Student: Which surface of the target does this binder cover?

Tutor: A patch of helices and loops on galactose-1-phosphate uridylyltransferase, where aromatic and charged side chains lie together. The 91-residue minibinder meets it mainly with its strands.

Student: Here are the sequences.

Target: MPELRKDMLTGRWVIISTERSRRPDDFRPSAPAEIRRENLAFCPFCPGNEAKTPPEVYSTRDDDSKPDEPGWKIRVVPNKFPALTPGPLPPRKTRGSYQWMAGVGIHEVIIENPDHNVEMVDLPLDHLAEIIKVYRQRTIAIEQQFHYQYVQIFKNKGQEAGASLSHPHSQIIATPIVPKRIKEEVYGAERLFRNSFRECAICRQLREELQSGERLVFENESFVVMTPFASRFPFEMTIVPKRHSAFFRQIADEEIALLAEALKQALNRLKAQLSDPPFNLVFHQAPNPQVAEKAWPGIDYYYHWHLEILPILTKVAGFELGTGFYINPVPPESAAGYLRKDEQSKS

Starting binder: DVNKVVEELKKMGLLELKHGNLLALAFIQQVGDKVAWFVFAFEKLKNGKYKLRDDKDLEFDAKKPRKKQLKEAKKEGKKLLKKVEKRIEKE

Here is the predicted structure of the unmutated complex.
């Protein structure tokens, strides 16, 4: 019997197929495309091709190399074809029923490491921790301007997940308005907080999930990796900090290494069970503090940052697009069970 | 369950104000350099069970001494109980 499960925070319902749940082996990758993972002379993200990108805005280096030269460990550049462009606060314009504004924002690419063929999951822990420090640095820097109201950190791994280049990278887009999906989470978190004697809904969820263990994938001192009760995608995971915080930018230095571990564990388990599937990695954080605390008083107490790993194993089609429902053929309890069995990730 | 929450808040012992059959209890949460006090006003019913009547949230700088935070929370808790009493009398 299929189930309808409700996302506690957003109120969205999803369909969970429980009758003939699919297994990891049921998700065959697409027929192999010709791989373009070798270091190509035309890859704009490879060392030696720094001139093929706009000038870097930030980098980390162990040596004395100069900006836009080889020697970087992590390099942040403006996207050459940005979705939004920097500029002053745009006015909202109205004509009749229609509203619009100039597409002002930030769009940056984070080149995760110099080696074209080394994926995030295969990076040393200290390098992955450095990437997380770069995520924090860029968020803080962008949020200095109040009209960059929301900073979205994300990664698309694989062409099916939307990666246009095979050299591993992450992206940041800052928008001049807070996205509807984030507003829905903030609104739902506030309502649950007020209706539950001022307890953060995600803190309560973590306590319950740790007690039951049904959807637990991995846990360390500071983070929990689990499959959400109302998972939209097969083998969907979330990584949630144990310490209550609304803002990713407030991650403590000692927590960064622990997030790197949790992320590497989640990605290794996904790789081992599903043969290195395409995925999206997305952060959920409170909006820019300069605007969020006025627009949503008390957000520090009721919102709780987290990230999601969304494997691309099924296609979203007319039903999902037309209704906003998702159909997940893998119960999250089953997915967690498979993801816990990853003996190779322990080494 | 309201009655379980009253039990837990009493165990914390942070704030307990009585006004007839009305009871104000609180707990605190610190996030960074901010501290919130969540103050709840309960009515004790004839059957011995509690009903939530109203609440008040306060926020302080974490550097403010706890004794001064408590003094202000007591003042606001007393105001809250009086507000609830007047509301009940009109019912």
């Amino acid at each position: 019997m299929p189930e309808l499960r409700k996302d506690m925070l957003t109120g969205r319902w999803v369909i969970i197929s429980t009758e003939r749940s699919r297994r990891p082996d049921d998700f065959r990758p697409s027929a192999p495309a010709e791989i373009r993972r070798e270091n190509l002379a035309f890859c704009p993200f490879c060392p030696g091709n720094e001139a093929k990108t706009p000038p870097e805005v930030y980098s980390t280096r162990d040596d004395d190399s100069k900006p836009d030269e080889p020697g970087w460990k992590i390099r942040v550049v403006p996207n050459k074809f940005p979705a939004l462009t920097p500029g002053p606060l745009p006015p909202r314009k109205t004509r009749g029923s229609y509203q619009w504004m100039a597409g002002v924002g930030i769009h940056e690419v984070i080149i995760e490491n110099p080696d074209h063929n080394v994926e995030m999951v295969d990076l040393p822990l200290d390098h992955l921790a450095e990437i997380i420090k770069v995520y924090r640095q860029r968020t803080i820097a962008i949020e200095q301007q109040f009209h960059y109201q929301y900073v979205q950190i994300f990664k698309n791994k694989g062409q099916e997940a939307g990666a246009s280049l095979s050299h591993p990278h992450s992206q940041i887009i800052a928008t001049p308005i807070v996205p509807k999906r984030i507003k829905e989470e903030v609104y739902g978190a506030e309502r649950l907080f007020r209706n539950s004697f001022r307890e953060c809904a995600i803190c309560r969820q973590l306590r319950e999930e740790l007690q039951s263990g049904e959807r637990l994938v991995f846990e360390n001192e500071s983070f929990v990796v689990m499959t959400p009760f109302a998972s939209r995608f097969p083998f969907e995971m979330t990584i949630v900090p144990k310490r209550h915080s609304a803002f990713f930018r407030q991650i403590a230095d000692e927590e960064i290494a622990l997030l790197a571990e949790a992320l590497k564990q989640a990605l290794n388990r996904l790789k081992a069970q599903l043969s290195d599937p395409p995925f999206n990695l997305v952060f959920h954080q409170a909006p820019n503090p300069q605007v969020a605390e006025k627009a949503w008083p008390g957000i520090d107490y009721y919102y709780h940052w987290h990230l999601e790993i969304l494997p691309i194993l099924t296609k979203v089609a007319g039903f999902e697009l037309g209704t906003g429902f998702y159909i997940n053929p893998v119960p999250p309890e089953s997915a967690a069970g498979y993801l816990r069995k990853d003996e190779q990730s322990k080494s | 369950d309201v009655n379980k929450v009253v039990e837990e808040l009493k165990k914390m012992g942070l704030l307990e104000l009585k006004h007839g059959n009305l009871l104000a209890l609180a707990f605190i949460q610190q996030v960074g350099d901010k501290v919130a006090w969540f103050v709840f006003a309960f009515e004790k019913l004839k059957n011995g069970k509690y009903k939530l009547r109203d609440d008040k949230d306060l926020e302080f700088d974490a550097k403010k001494p706890r004794k001064k935070q408590l003094k202000e929370a007591k003042k606001e808790g007393k105001k809250l109980l009086k507000k609830v009493e007047k509301r009940i009398e009109k019912e």

How should I read the outcomes?

Tutor: Every structure and binding outcome here is computed, not measured. Each design is compared with the template, the best design so far.

Student: Is the effect of V35R on affinity positive, negative, or null?

Tutor: Null, as predicted. On binder strand 3, valine and arginine alike only graze target Tyr301. Binder Ala36 gains a backbone hydrogen bond to that tyrosine, while binder Glu59 nears the like charge of target Asp300. The template stays.

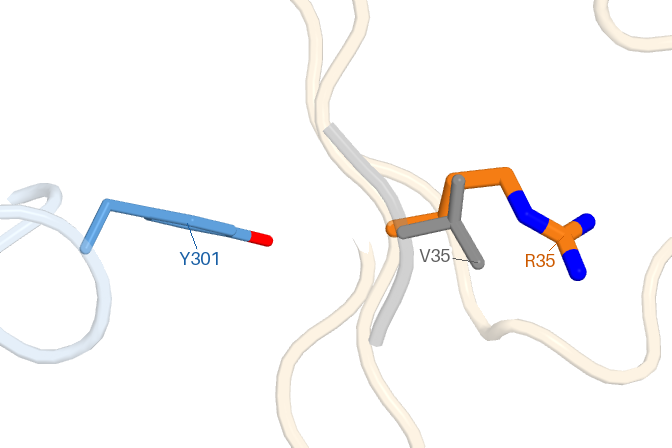
V35R beside target Tyr301, with the old side chain gray, the new one orange and target residues blue. Only one of the repeated predictions is pictured each time, with dashes for its possible hydrogen bonds; the text counts only contacts that most of the models share.

Student: I'm deciding whether to order A36S/F42L. Does it bind better or worse than the template?

Tutor: Far worse; predicted binding drops sharply. In the template, binder Ala36 rests against target Tyr301, and binder Phe42 against target Phe197. The variant has no reliable pose, and neither substitution can be blamed alone. Both are dropped.

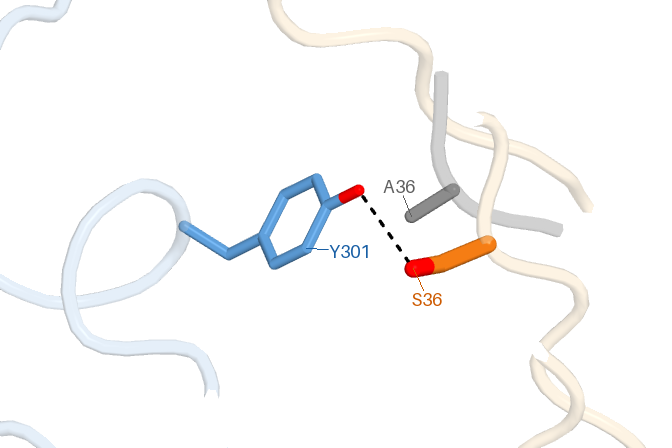
A36S with target Tyr301.

Student: What happens to binding with E59D?

Tutor: It likely stays put, so the template stands. Glu59, on binder strand 4, lies against target Tyr301 and hydrogen bonds to it, whereas the shorter aspartate hardly reaches. Binder Ala36 gains its backbone bond to that tyrosine, which may compensate.

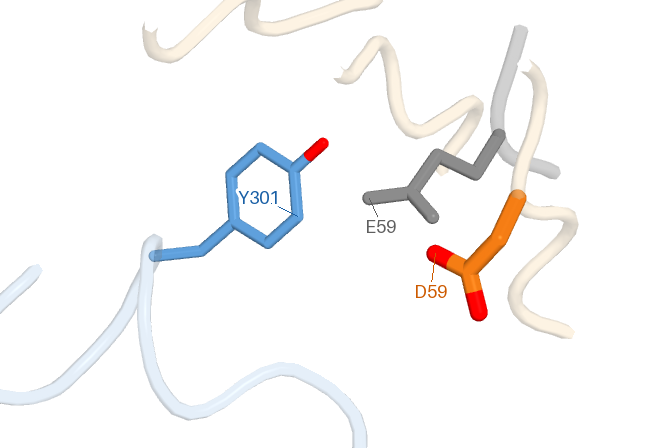
E59D with target Tyr301.

Student: Would one anticipate G32N binding less well than the template?

Tutor: No; better binding is expected. Gly32, in a binder loop, has no steady partner, but asparagine's amide hydrogen bonds to target Gln250, plausibly extending the interface. Binder Asp57 also gains a salt bridge to target Arg194, and the changes at binder Ala36 and Glu59 seen with V35R recur. G32N joins the template.

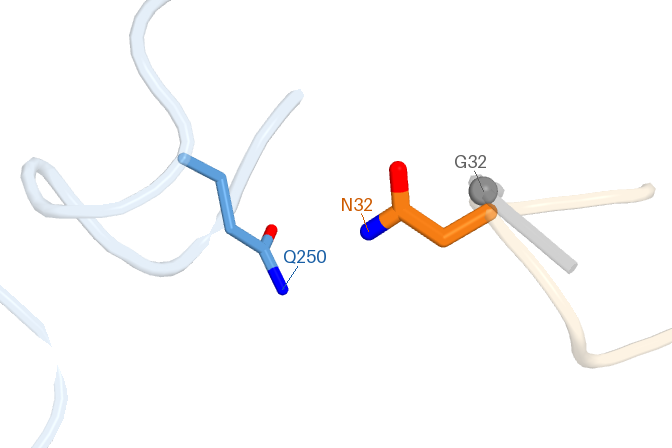
G32N with target Gln250.

Student: What is your best estimate: does E59F strengthen, weaken or preserve binding?

Tutor: Strengthens, by this estimate. Binder Glu59 hydrogen bonds to target Tyr301 but sits near the negative Asp300. Phenylalanine instead lies against target Pro297, Gly298 and Tyr301, probably trading repulsion for broader packing. The backbone at binder Lys34 and Val35 gains hydrogen bonds to Tyr301, and binder Asp55 pairs with target Arg194. E59F is carried forward.

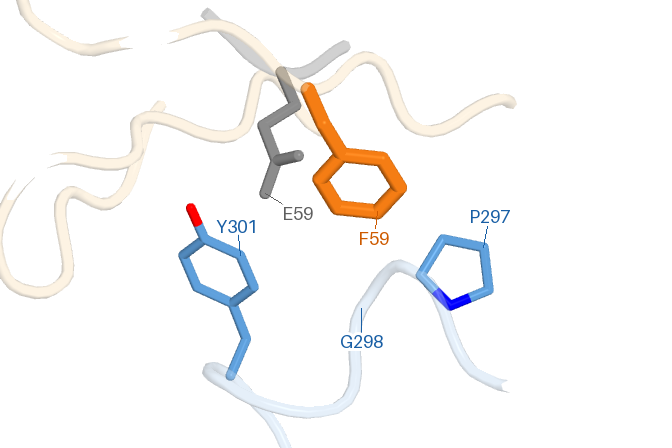
E59F with target Pro297, Gly298 and Tyr301.

Student: Is the effect of D55T positive, negative, or null?

Tutor: Null, in the prediction. Asp55, on binder strand 4, forms salt bridges with target Arg194 and Arg198. Threonine gives these up but still touches Arg198 and hydrogen bonds to it, which may be enough. The template keeps aspartate.

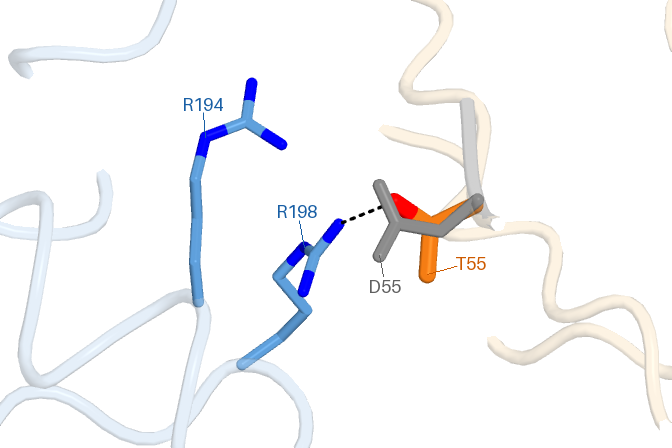
D55T with target Arg194 and Arg198.

Student: If I order V31T/F42I, should I expect better or worse binding?

Tutor: Worse; modelled binding drops. Val31, on binder strand 2, touches target Asp300 and Tyr301, while threonine keeps only Tyr301. On strand 3, isoleucine loses the contact that binder Phe42 makes with target Phe197. Either loss could matter, and neither substitution is kept.

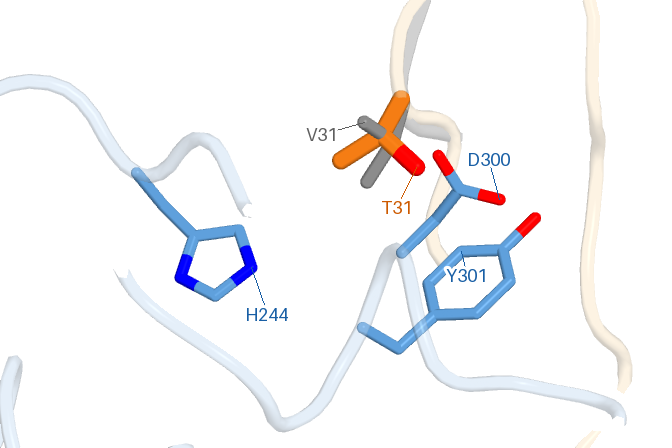
V31T with target His244, Asp300 and Tyr301.

Student: What happens to binding with F27K/L52H?

Tutor: It likely goes up. Phe27, on binder strand 2, leans on target Arg198. Lysine preserves that contact and adds hydrogen bonds to the target backbone at Phe197 and Arg198. On strand 4, binder His52 touches Phe197 as leucine does, while binder Asp55 loses its bridge to target Arg194. An amine meeting backbone carbonyls is an appealing explanation, but the two substitutions are not separated. Both enter the template.

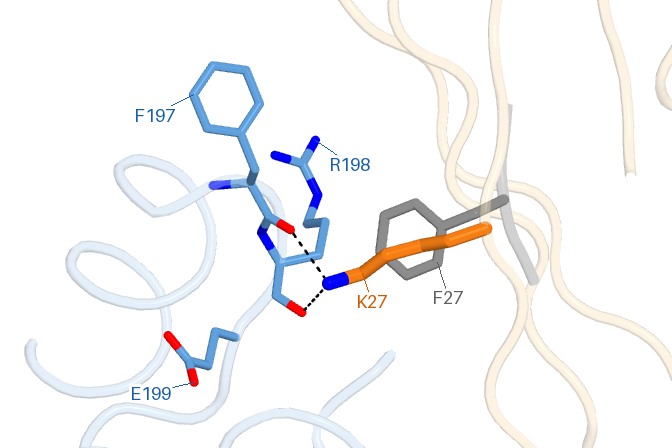
F27K with target Phe197, Arg198 and Glu199.

Student: Is D55Q expected to bind less well than the template?

Tutor: Yes, weaker binding is predicted. Glutamine still touches target Arg198 but loses the salt bridge, and binder Asp57 settles against that arginine too. Since threonine makes a hydrogen bond here and is tolerated in an earlier template, position 55 seems to need a polar bond to Arg198. Aspartate stays.

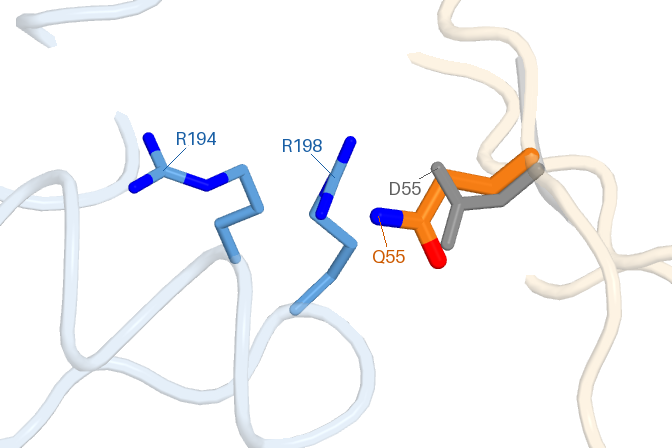
D55Q with target Arg194 and Arg198.

Student: Would you estimate that F38E strengthens, weakens or preserves binding?

Tutor: Weakens it greatly, by this estimate. Phe38, on binder strand 3, nestles among target Phe193, Arg198 and Tyr301. Glutamate retains only Arg198, with no salt bridge despite the opposite charge. Losing the aromatic partners probably outweighs a new hydrogen bond from binder Gln29 to the Arg198 backbone. The template is unchanged.

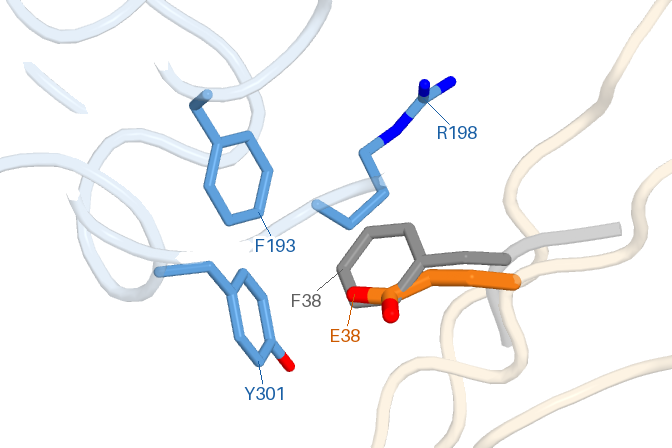
F38E with target Phe193, Arg198 and Tyr301.

Student: Is D57N/F59M positive, negative, or null for affinity?

Tutor: Strongly negative, as modelled. On binder strand 4, Asn57 replaces a salt bridge to target Arg198 with a hydrogen bond. Binder Met59 reaches target Tyr301 but loses Pro297 and Gly298. Binder Lys34 also loses its salt bridges to target Glu293 and Asp300, and binder Val35 its backbone bond to Tyr301. The damage cannot be assigned to one substitution, and both are left behind.

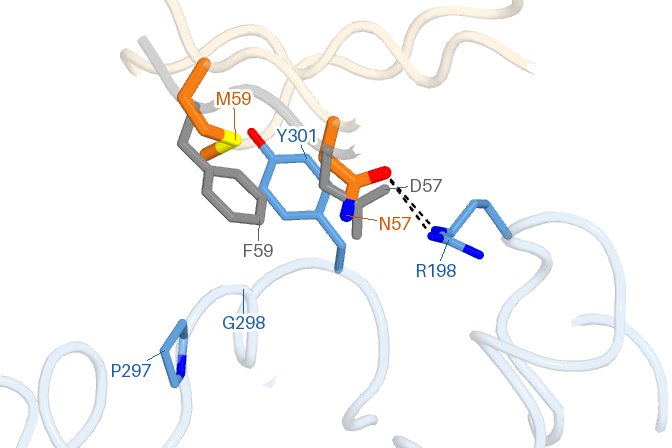
D57N/F59M with target Arg198, Pro297, Gly298 and Tyr301.

Student: Suppose I order F38R/D55W. Is it better or worse than the template?

Tutor: Much worse; predicted binding falls steeply. Binder Arg38 loses target Phe193 and Tyr301 and puts a positive charge beside target Arg198. Binder Trp55 touches that arginine but cannot form a salt bridge. The binder's Lys34 bridges and Val35 backbone bond disappear again, although its Gln29 gains a hydrogen bond to the Tyr301 backbone. Both substitutions may contribute, and the template stands.

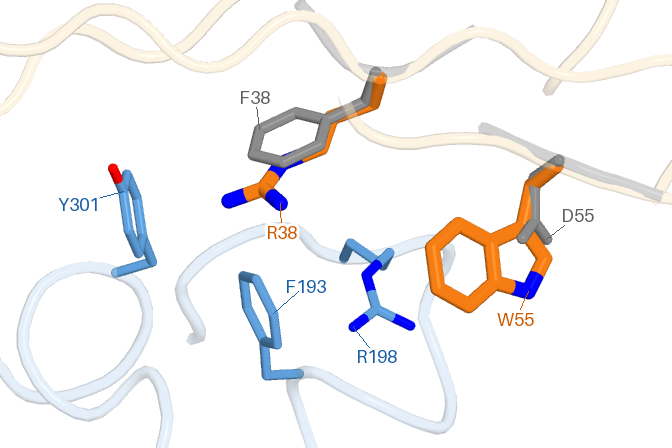
F38R/D55W with target Phe193, Arg198 and Tyr301, the old binder laid onto the new pose.

Student: What happens to binding with F40D?

Tutor: It likely goes down a long way. Phe40, on binder strand 3, lies against target Phe197 and Arg198. The variant cannot be placed with confidence, so its contacts are unknown, but a small charged group presumably cannot replace the ring's packing. Phe40 stays.

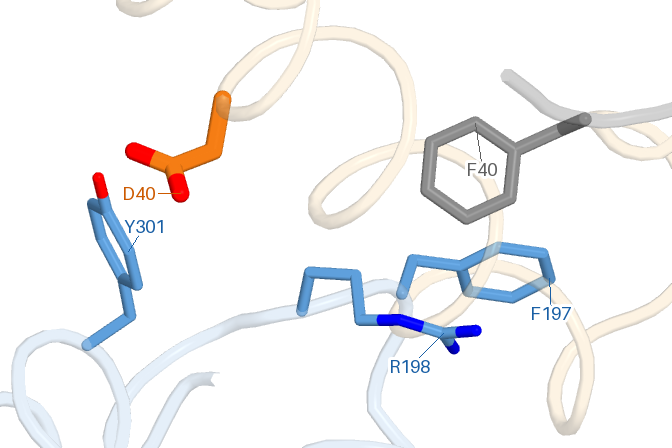
F40D laid onto the template's pose, with target Phe197, Arg198 and Tyr301.

Student: Would one anticipate F40R binding less well than the template?

Tutor: Yes, far weaker binding is predicted, again without a trustworthy pose. With either charge disfavored, the inference is that target Phe197 and Arg198 prefer a flat, nonpolar partner here. The template keeps its ring.

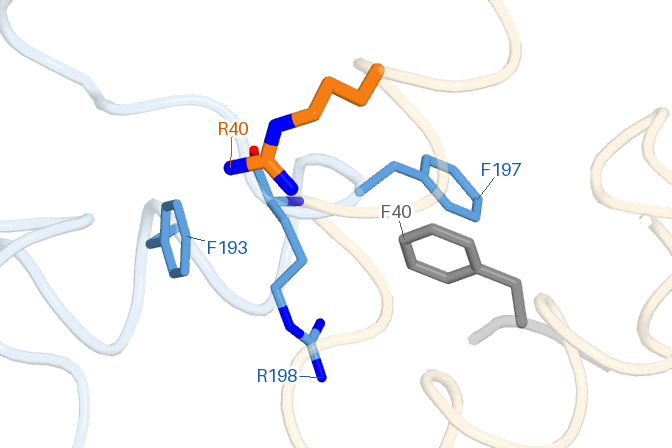
F40R laid onto the template's pose, with target Phe193, Phe197 and Arg198.

Student: By your best estimate, does Q29R strengthen, weaken or preserve binding?

Tutor: Preserves it, by this estimate. Gln29, on binder strand 2, touches target Tyr301, and arginine also reaches target His244. The contacts do not explain why the extra reach brings no gain. Glutamine stays.

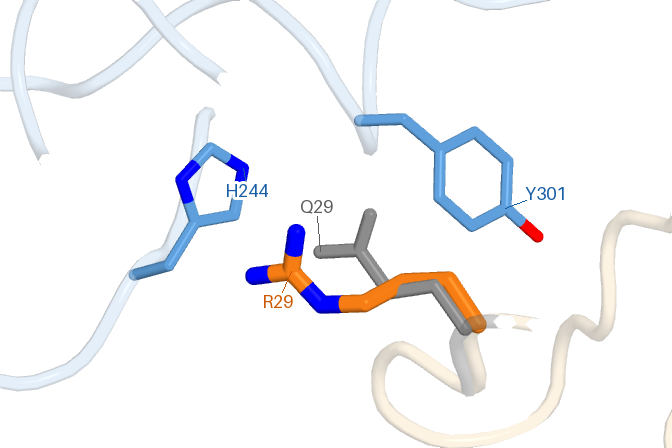
Q29R with target His244 and Tyr301.

Student: Which design comes out best overall?

Tutor: The one carrying F27K/G32N/L52H/E59F. It is predicted to bind far better than the start, with a confidently modelled interface.

Its sequence: DVNKVVEELKKMGLLELKHGNLLALAKIQQVNDKVAWFVFAFEKLKNGKYKHRDDKDLFFDAKKPRKKQLKEAKKEGKKLLKKVEKRIEKE

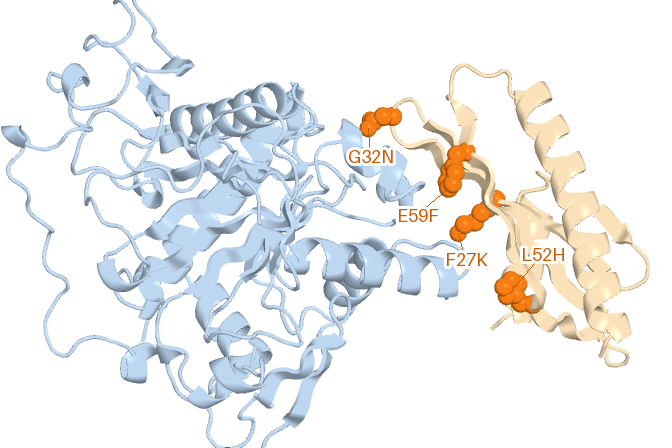
The whole final complex, target pale blue and binder pale orange, with side chains that differ from the start as orange spheres.

Student: So what does this target want from a binder?

Tutor: The predictions favor an aromatic face on the binder's strands: Phe38 against target Phe193, Arg198 and Tyr301; Phe40 against target Phe197 and Arg198; and Phe59 against target Pro297, Gly298 and Tyr301.

Around that face they favor polar partners. Binder Asp55 and Asp57 pair with target Arg198, binder Lys34 with target Glu293 and Asp300, and binder Asn32 with target Gln250, while the strand 3 backbone hydrogen bonds to target Tyr301. Binder Lys27 and His52 are favored as a pair.

They disfavor charge at binder positions 38 and 40, and losing the polar bond at 55. Binder Val31, Ala36, Phe42 and Asp57 look worth keeping, though that evidence comes only from paired substitutions. Binder positions 29 and 35 accept arginine without a predicted benefit.